Scientist: The target is a Rap1a immunity protein domain-containing protein from Hyphomicrobiales: MYEIRRISIAAILLAAGLSQPAFSQANVMGVGNLTCKQLIDMGDNEFRTASIISWVGGFASALNMVSMSSGRPVRDLAGIEPEFITKPIVAYCTKYPEKAVFPAIEAFIVRLPEKEFKLPMKP

The starting antibody Fv, numbered sequentially along its heavy (HC) and light (LC) chains, is: VH: EVKLEESGAELVRPGASVTLSCAASGYTFTSSYIHWVKQPPVGGLEWIGTLNPRTGSTAYNQNFKGRATLTADKSSSTAYMELRSLTSEDSAVYYCTREGFDTSDDGGVYYIDYWGQGTSVTVSS VL: DIQMTQSPSSLSASLGGKVTITCQSSQDIIGYIGWYQHKPGKGPRLLIHYTSDLAPDIPSRFSGSGSGRDYSFSISNLEPEDTATYYCLQMLPPPFTFGAGTKLELK

Structure prediction before any mutation:
């Protein structure tokens, strides 16, 4: 079981306009629920790389889908090279192996600029 | 070598607008975010906003939202900042900067790695 | 918004000595801090990124450390060229925020 400083993470998410997530076992699955040690222990291979990219991409896309349904700006995901996702998360987890992976994922997302999105007209 | 060449000093009247330019060279212009930073004559540095030159997406400091507009021209590799409704409090040096990322296998995170030389803007009646 | 409280505001030190500058963030910034040297008439220069990682071509007499909300930056074997203003910058959430700066003068 990992412990995250809720106040620190919640404050980062609120400053970036993201809701504070509920921190229970049922609310986060996969790479976002790992400790940094668990992520690093997977080894430097394509499976770990693909797992990070898929999880982070899916999470960021889901946040954008919620923003679109609320008429809010989306975060710019265009043209992001995979290494721009994976290297910061691996670097964080190498430096702080006892911490959770999720804050590094949030750091990637909250730094992305917003772009305008207009809801399409109903068919 | 990475270079950010900023436009020359500006002397403007209150209520006017100014557009500053930042010509980038030595790297792929669309691969990196551009930030703009204000340094008033007294006081510290203040982040104005971020531009993704690839997509035109932006983020702004609330203190400048509605008055600052960040744009880019990909064909000339030049970023622009328009600052409107100038007051004497806008008298400052303005920097354009590049957000770097370490691509080595040792990893890294995003950080501002290169700064322009700064553009002095003076707002006087 | 994250406030960066930088201390001290000014320093005087002797050549060959060592100084330490601190920044405290109002929230956990998970190491997303850089340290910059600023001399009059020039743009700031990156020294340290990500808490402790030296920028290219920066000598190892510059160092950084910290975690959470508490970060330190040190210069050892001080040289005359180290006279400058030093800033920390957090780059976790926008708005990205600077410390107030530390003016270093060599005696």
């Amino acid at each position: 079981m990992y412990e995250i400083r809720r106040i620190s993470i919640a404050a980062i998410l609120l400053a970036a306009g993201l809701s504070q997530p509920a921190f229970s076992q049922a609310n986060v699955m996969g790479v976002g629920n790992l400790t940094c040690k668990q992520l690093i222990d997977m080894g430097d291979n394509e499976f770990r790389t693909a797992s990070i990219i898929s999880w982070v991409g899916g999470f960021a896309s889901a946040l954008n889908m919620v923003s679109m349904s609320s008429g809010r700006p989306v975060r710019d995901l265009a043209g992001i090279e995979p290494e721009f996702i994976t290297k910061p998360i691996v670097a964080y987890c190498t430096k702080y192996p006892e911490k959770a992976v999720f804050p590094a994922i949030e750091a990637f997302i909250v730094r992305l600029p917003e772009k305008e999105f207009k809801l399409p007209m109903k068919p | 070598e990475v270079k950010l060449e900023e436009s020359g000093a500006e002397l403007v009247r209150p209520g006017a607008s100014v557009t500053l330019s930042c010509a980038a060279s030595g790297y792929t212009f669309t691969s990196s975010y551009i930030h703009w930073v204000k340094q008033p004559p007294v006081g510290g540095l203040e982040w104005i906003g971020t531009l993704n030159p690839r997509t035109g997406s932006t983020a702004y400091n609330q203190n400048f939202k509605g008055r600052a507009t960040l744009t880019a021209d990909k064909s000339s590799s030049t970023a622009y900042m328009e600052l409107r409704s100038l007051t004497s409090e806008d008298s400052a040096v303005y920097y354009c900067t590049r957000e770097g990322f370490d691509t080595s296998d040792d990893g890294g995170v995003y950080y501002i790695d290169y700064w322009g030389q700064g553009t002095s803007v003076t707002v006087s009646s | 918004d994250i406030q960066m409280t930088q201390s001290p505001s000014s320093l005087s030190a002797s050549l060959g000595g060592k100084v330490t500058i601190t920044c405290q963030s109002s929230q956990d910034i998970i190491g997303y801090i850089g340290w910059y040297q600023h001399k009059p008439g020039k743009g700031p220069r990156l020294l340290i990124h990500y808490t402790s990682d030296l920028a290219p071509d920066i000598p190892s007499r510059f160092s950084g450390s910290g975690s959470g909300r508490d970060y330190s930056f040190s210069i050892s074997n001080l040289e005359p060229e180290d006279t400058a203003t030093y800033y920390c910058l957090q780059m976790l959430p926008p708005p990205f925020t600077f410390g107030a700066g530390t003016k270093l003068e060599l005696k």

Every structure and binding change here is predicted rather than measured.

HC Glu99 forms a salt bridge with target Arg111. Summarise the binding consequence of mutating HC Glu99 to Asp.

Colleague: Greatly reduced binding is predicted, with no reliable pose. Asp keeps the charge but is one methylene shorter, so it probably cannot reach the arginine.

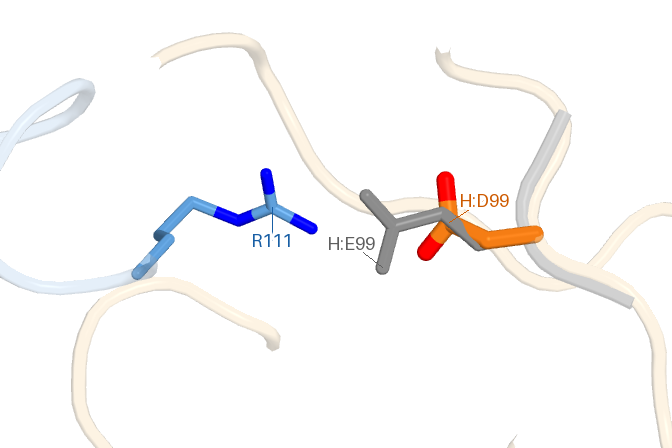
HC Glu99 to Asp is overlaid on the parent pose near target Arg111, with the old side chain gray, the new orange and the target blue. In every panel, a dashed line is a polar contact in that particular model; the text goes by what most predictions agree on, which may be fewer bonds.

Scientist: LC Tyr50 packs against target Ala91, Tyr92 and Lys95. Explain what LC Tyr50 to Lys does to binding.

Colleague: It severely impairs predicted binding, leaving the pose uncertain. Lysine likely sacrifices the ring's broad packing surface while placing positive charge beside target Lys95.

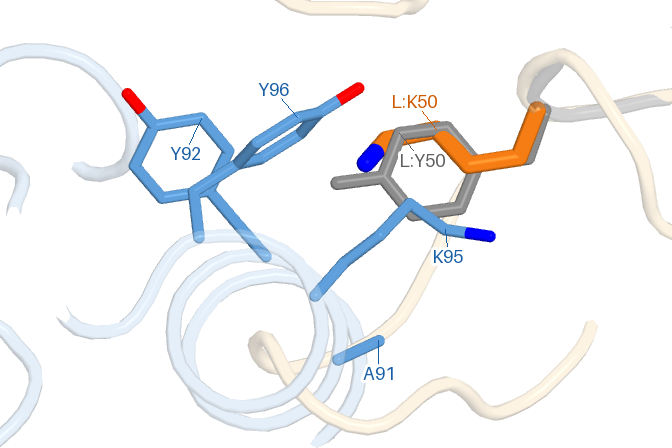
LC Tyr50 to Lys is overlaid on the parent pose near target Ala91, Tyr92, Lys95 and Tyr96.

Scientist: HC Tyr33 rests on target Pro113. How would you characterise the impact of HC Tyr33 to Ile on the bound state?

Colleague: The modelled bound state is essentially unaltered. Ile makes no persistent contact, and HC Asn52 and Thr55 lose their hydrogen bonds to target Asp76. LC Leu92 gains packing on target Val110, which may compensate.

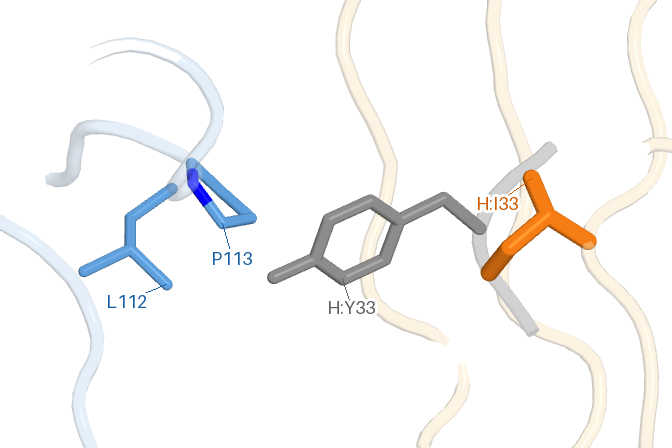
HC Tyr33 to Ile is shown with target Leu112 and Pro113.

Scientist: LC Ser52 hydrogen-bonds to target Lys95. If we introduced LC Ser52 to Gly, should we expect improvement?

Colleague: No, expect no meaningful change. That bond disappears, as does packing of HC Val109 and Tyr110 on target Pro88, so the serine apparently contributes little.

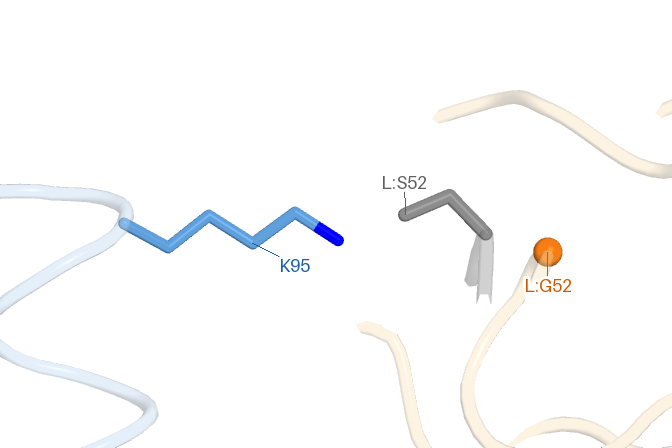
LC Ser52 to Gly is shown with target Lys95.

Scientist: Return to the ring lying against target Ala91, Tyr92 and Lys95. What is the consequence of LC Tyr50 to Arg?

Colleague: Reduced binding is predicted. A backbone hydrogen bond with target Lys95 replaces the packing, probably a poor exchange, especially with like charges nearby.

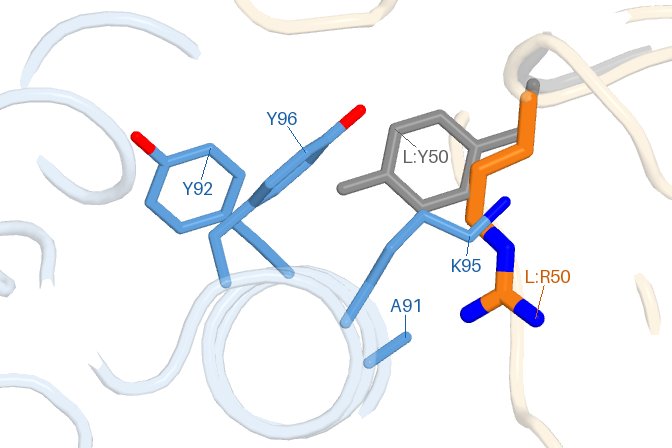
LC Tyr50 to Arg is shown with target Ala91, Tyr92, Lys95 and Tyr96.

Scientist: HC Arg54 packs on target Gly79 and hydrogen-bonds to its backbone. What does HC Arg54 to Asn do alongside HC Glu99 to Asp and LC Ser52 to Asp, at the partners of target Arg111 and Lys95?

Colleague: The combination sharply impairs predicted binding, and no dependable pose emerges. HC Asp99 does that alone, so we learn little about the other two.

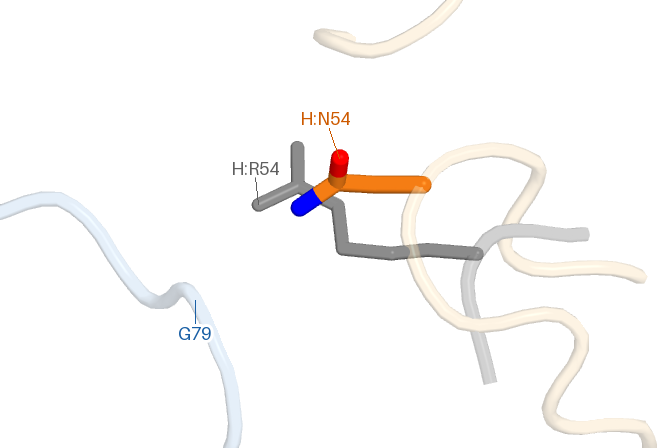
HC Arg54 to Asn is shown with target Gly79.

Scientist: HC Thr58 makes a backbone-to-backbone hydrogen bond with target Glu114. How does HC Thr58 to Ser affect the bound state?

Colleague: It is predicted to be destabilised. Ser only grazes target Pro113 and Glu114, HC Asn52 and Thr55 lose contacts with target Asp76, and HC Phe101 leaves target Glu83. Threonine's branched side chain may hold the backbone in position.

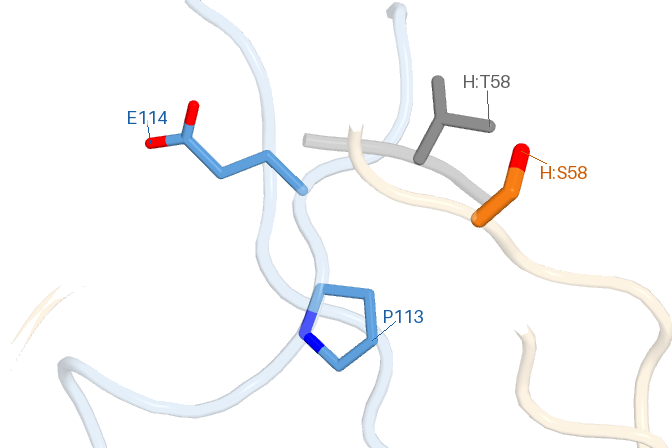
HC Thr58 to Ser is shown with target Pro113 and Glu114.

Scientist: HC Arg54 contacts target Gly79, HC Gly108 brushes target Lys87 and Pro88, and LC Phe96 grazes target Arg111. Should we expect improvement from HC Arg54 to Asn, HC Gly108 to Ser and LC Phe96 to Tyr together?

Colleague: Yes, improvement is expected, and this variant becomes the parent sequence. The new LC Tyr96 hydroxyl hydrogen-bonds to target Arg111, while HC Asn54 hardly meets the target and HC Ser108 has no lasting contact. HC Tyr33 takes over from HC Tyr110 on target Phe84, and HC Phe101 leaves target Pro88. The added bond is a plausible reason, but no variant isolates it.

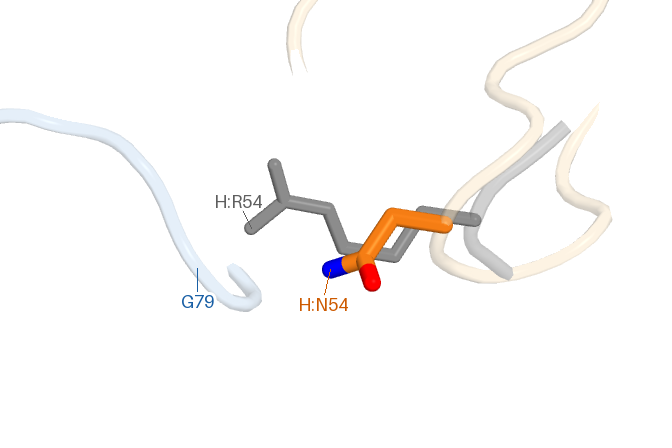
HC Arg54 to Asn is shown with target Gly79.

Scientist: HC Tyr110 now packs on target Pro88 and Arg111. Summarise the consequence of HC Tyr110 to Leu.

Colleague: Weaker binding is predicted. Leu keeps target Pro88 but loses Arg111, although LC Tyr32 gains packing there. An aromatic face probably suits the flat guanidinium group better.

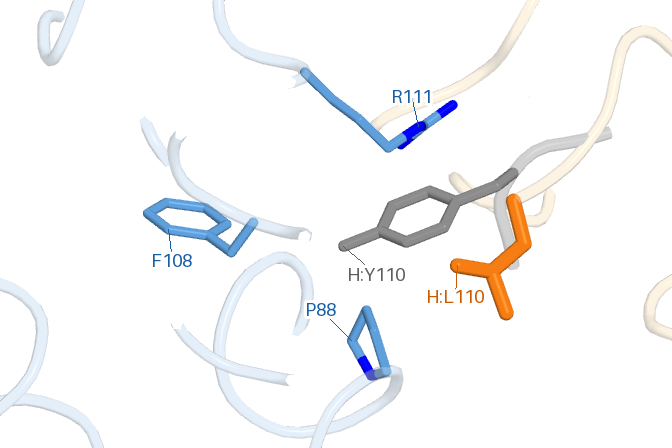
HC Tyr110 to Leu is shown with target Pro88, Phe108 and Arg111.

Scientist: HC Ser57 hydrogen-bonds to target Asp76 and packs on it and Lys115, HC Glu99 pairs with target Arg111, and HC Thr103 skims target Glu83 and Lys87. Explain what HC Ser57 to Thr, Glu99 to Tyr and Thr103 to Arg do together.

Colleague: They greatly impair predicted binding, with no trustworthy pose. Losing the salt bridge is a likely cause, though the three effects cannot be separated.

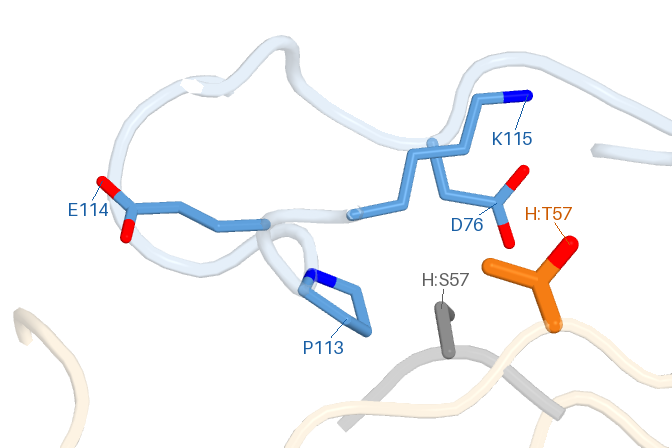
HC Ser57 to Thr is shown with target Asp76, Pro113, Glu114 and Lys115.

Scientist: LC Tyr96 hydrogen-bonds to target Arg111. How would you characterise the impact of LC Tyr96 to Glu?

Colleague: The modelled bound state is strongly destabilised, and its geometry is uncertain. An acid sounds suitable for arginine, but HC Glu99 already supplies one, and the ring's bulk and reach may matter more.

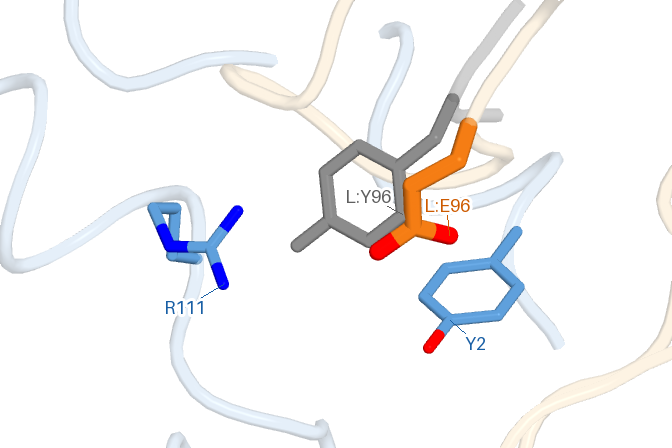
LC Tyr96 to Glu is shown with target Tyr2 and Arg111.

Scientist: LC Tyr32 packs on target Ala107. Would LC Tyr32 to Arg improve the binder?

Colleague: No, expect a steep decline, without a credible pose. Charge probably suits this small nonpolar contact poorly, particularly near target Arg111.

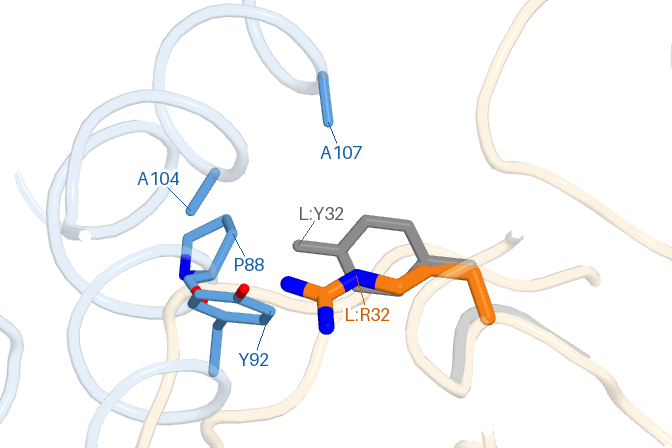
LC Tyr32 to Arg is overlaid on the parent pose near target Pro88, Tyr92, Ala104 and Ala107.

Scientist: HC Phe101 packs on target Glu83, Phe84 and Lys87. LC Tyr50 packs on target Ala91 and Lys95 and bonds to the Tyr92 backbone, while LC Ser52 bonds to target Lys95. What follows from HC Phe101 to Arg, LC Tyr50 to Asp and LC Ser52 to Leu?

Colleague: Much weaker predicted binding. HC Arg101 retains only target Phe84, which HC Tyr33 no longer packs on. LC Asp50 makes just a backbone hydrogen bond with target Lys95, and LC Leu52 has no stable contact. Removing two rings likely costs considerable packing, but the blame cannot be apportioned.

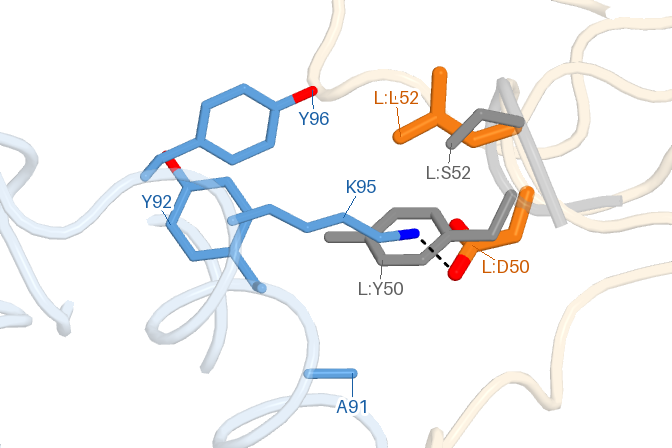
LC Tyr50 to Asp and Ser52 to Leu are shown with target Ala91, Tyr92, Lys95 and Tyr96.

Scientist: Take the tyrosines on target Pro88 and Arg111, on Ala107, and on Ala91 and Lys95, respectively. What do HC Tyr110 to His, LC Tyr32 to Phe and LC Tyr50 to Trp do together?

Colleague: They severely impair predicted binding, and the pose is unresolved. All three remain aromatic, so ring size or a hydroxyl may matter at one or more sites.

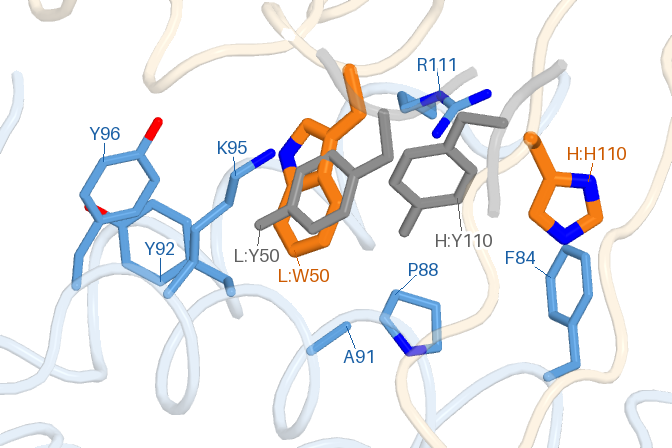
LC Tyr50 to Trp and HC Tyr110 to His are shown with target Phe84, Pro88, Ala91, Tyr92, Lys95, Tyr96 and Arg111.

Scientist: LC Ser52 still hydrogen-bonds to target Lys95. How does LC Ser52 to Asp alone affect the bound state?

Colleague: It is greatly stabilised in the predictions, making this the new parent sequence. A salt bridge replaces the hydrogen bond, so charge pairing probably supplies what neutral serine cannot. When combined with HC Asp99, any such benefit was apparently masked.

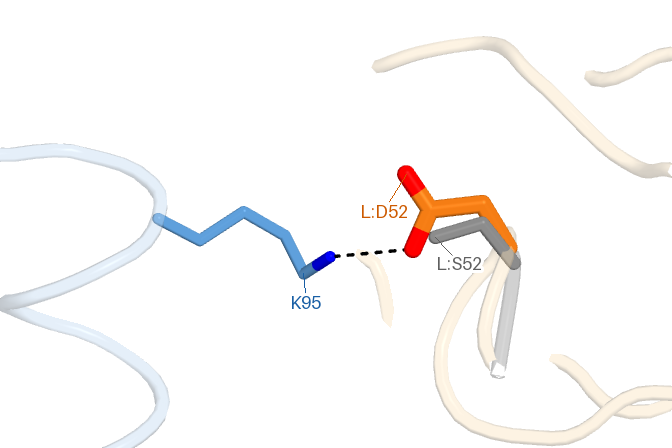
LC Ser52 to Asp is shown with target Lys95.

Scientist: HC Tyr33 now packs on target Phe84 and Pro113. Should we expect improvement from HC Tyr33 to Leu?

Colleague: No, expect a decline. Leu merely brushes target Arg111, and HC Asn52 and Thr55 lose their bonds to target Asp76, although LC Tyr50 gains one to the target Tyr92 backbone. Ile was tolerated in a parent lacking this ring's Phe84 contact, so there may now be more to lose.

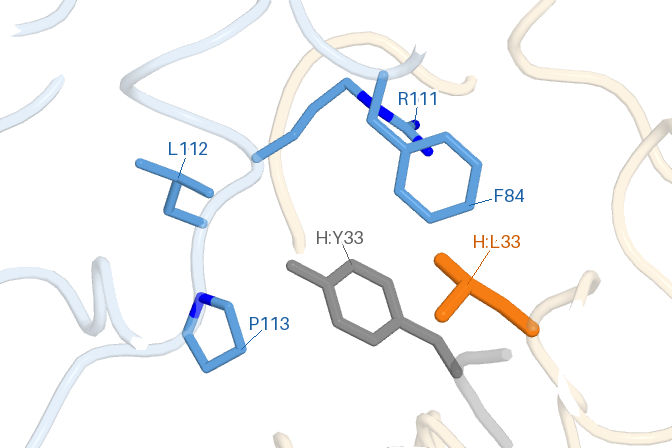
HC Tyr33 to Leu is shown with target Phe84, Arg111, Leu112 and Pro113.

Scientist: HC Thr58 bonds to the target Glu114 backbone, HC Asp102 grazes target Lys87, and LC Tyr32 packs on target Ala107. Summarise the consequence of HC Thr58 to His, HC Asp102 to Tyr and LC Tyr32 to Lys.

Colleague: Greatly reduced binding is predicted, with no reliable pose. Lys may repeat arginine's problem at LC position 32, but either HC mutation could contribute.

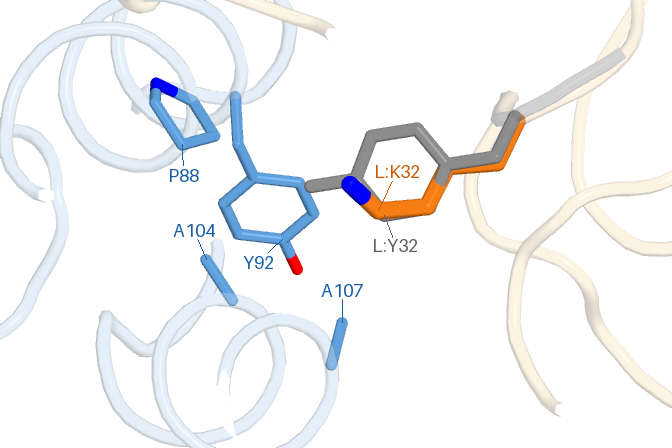
LC Tyr32 to Lys is overlaid on the parent pose near target Pro88, Tyr92, Ala104 and Ala107.

Scientist: Which design comes out best overall?

Colleague: The one carrying HC Arg54 to Asn, HC Gly108 to Ser, LC Phe96 to Tyr and LC Ser52 to Asp. It has a confidently modelled interface and far better predicted binding than the start: VH: EVKLEESGAELVRPGASVTLSCAASGYTFTSSYIHWVKQPPVGGLEWIGTLNPNTGSTAYNQNFKGRATLTADKSSSTAYMELRSLTSEDSAVYYCTREGFDTSDDGSVYYIDYWGQGTSVTVSS VL: DIQMTQSPSSLSASLGGKVTITCQSSQDIIGYIGWYQHKPGKGPRLLIHYTDDLAPDIPSRFSGSGSGRDYSFSISNLEPEDTATYYCLQMLPPPYTFGAGTKLELK

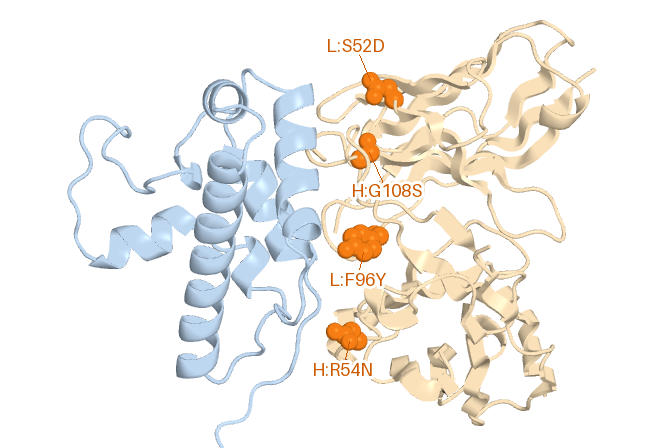
The whole final complex shows the target pale blue, the binder pale orange and the mutated side chains as orange spheres.

Scientist: What does this target want from a binder?

Colleague: The predictions favor well-placed acids opposite two basic residues: HC Glu99 for target Arg111, and LC Asp52 for target Lys95. They also favor tyrosines around those pairs, with LC Tyr96 and HC Tyr110 at target Arg111, LC Tyr50 across target Ala91, Tyr92 and Lys95, and LC Tyr32 on target Ala107. HC Tyr33 covers target Phe84 and Pro113, with HC Phe101 also on Phe84. Small polar HC Asn52, Thr55 and Ser57 bond to target Asp76, while HC Thr58 holds the target Glu114 backbone.

The predictions argue against shortening HC Glu99 or trimming HC Thr58, positive charge at LC positions 32 and 50, an acid at LC position 96, and leucine in place of HC Tyr33 or Tyr110.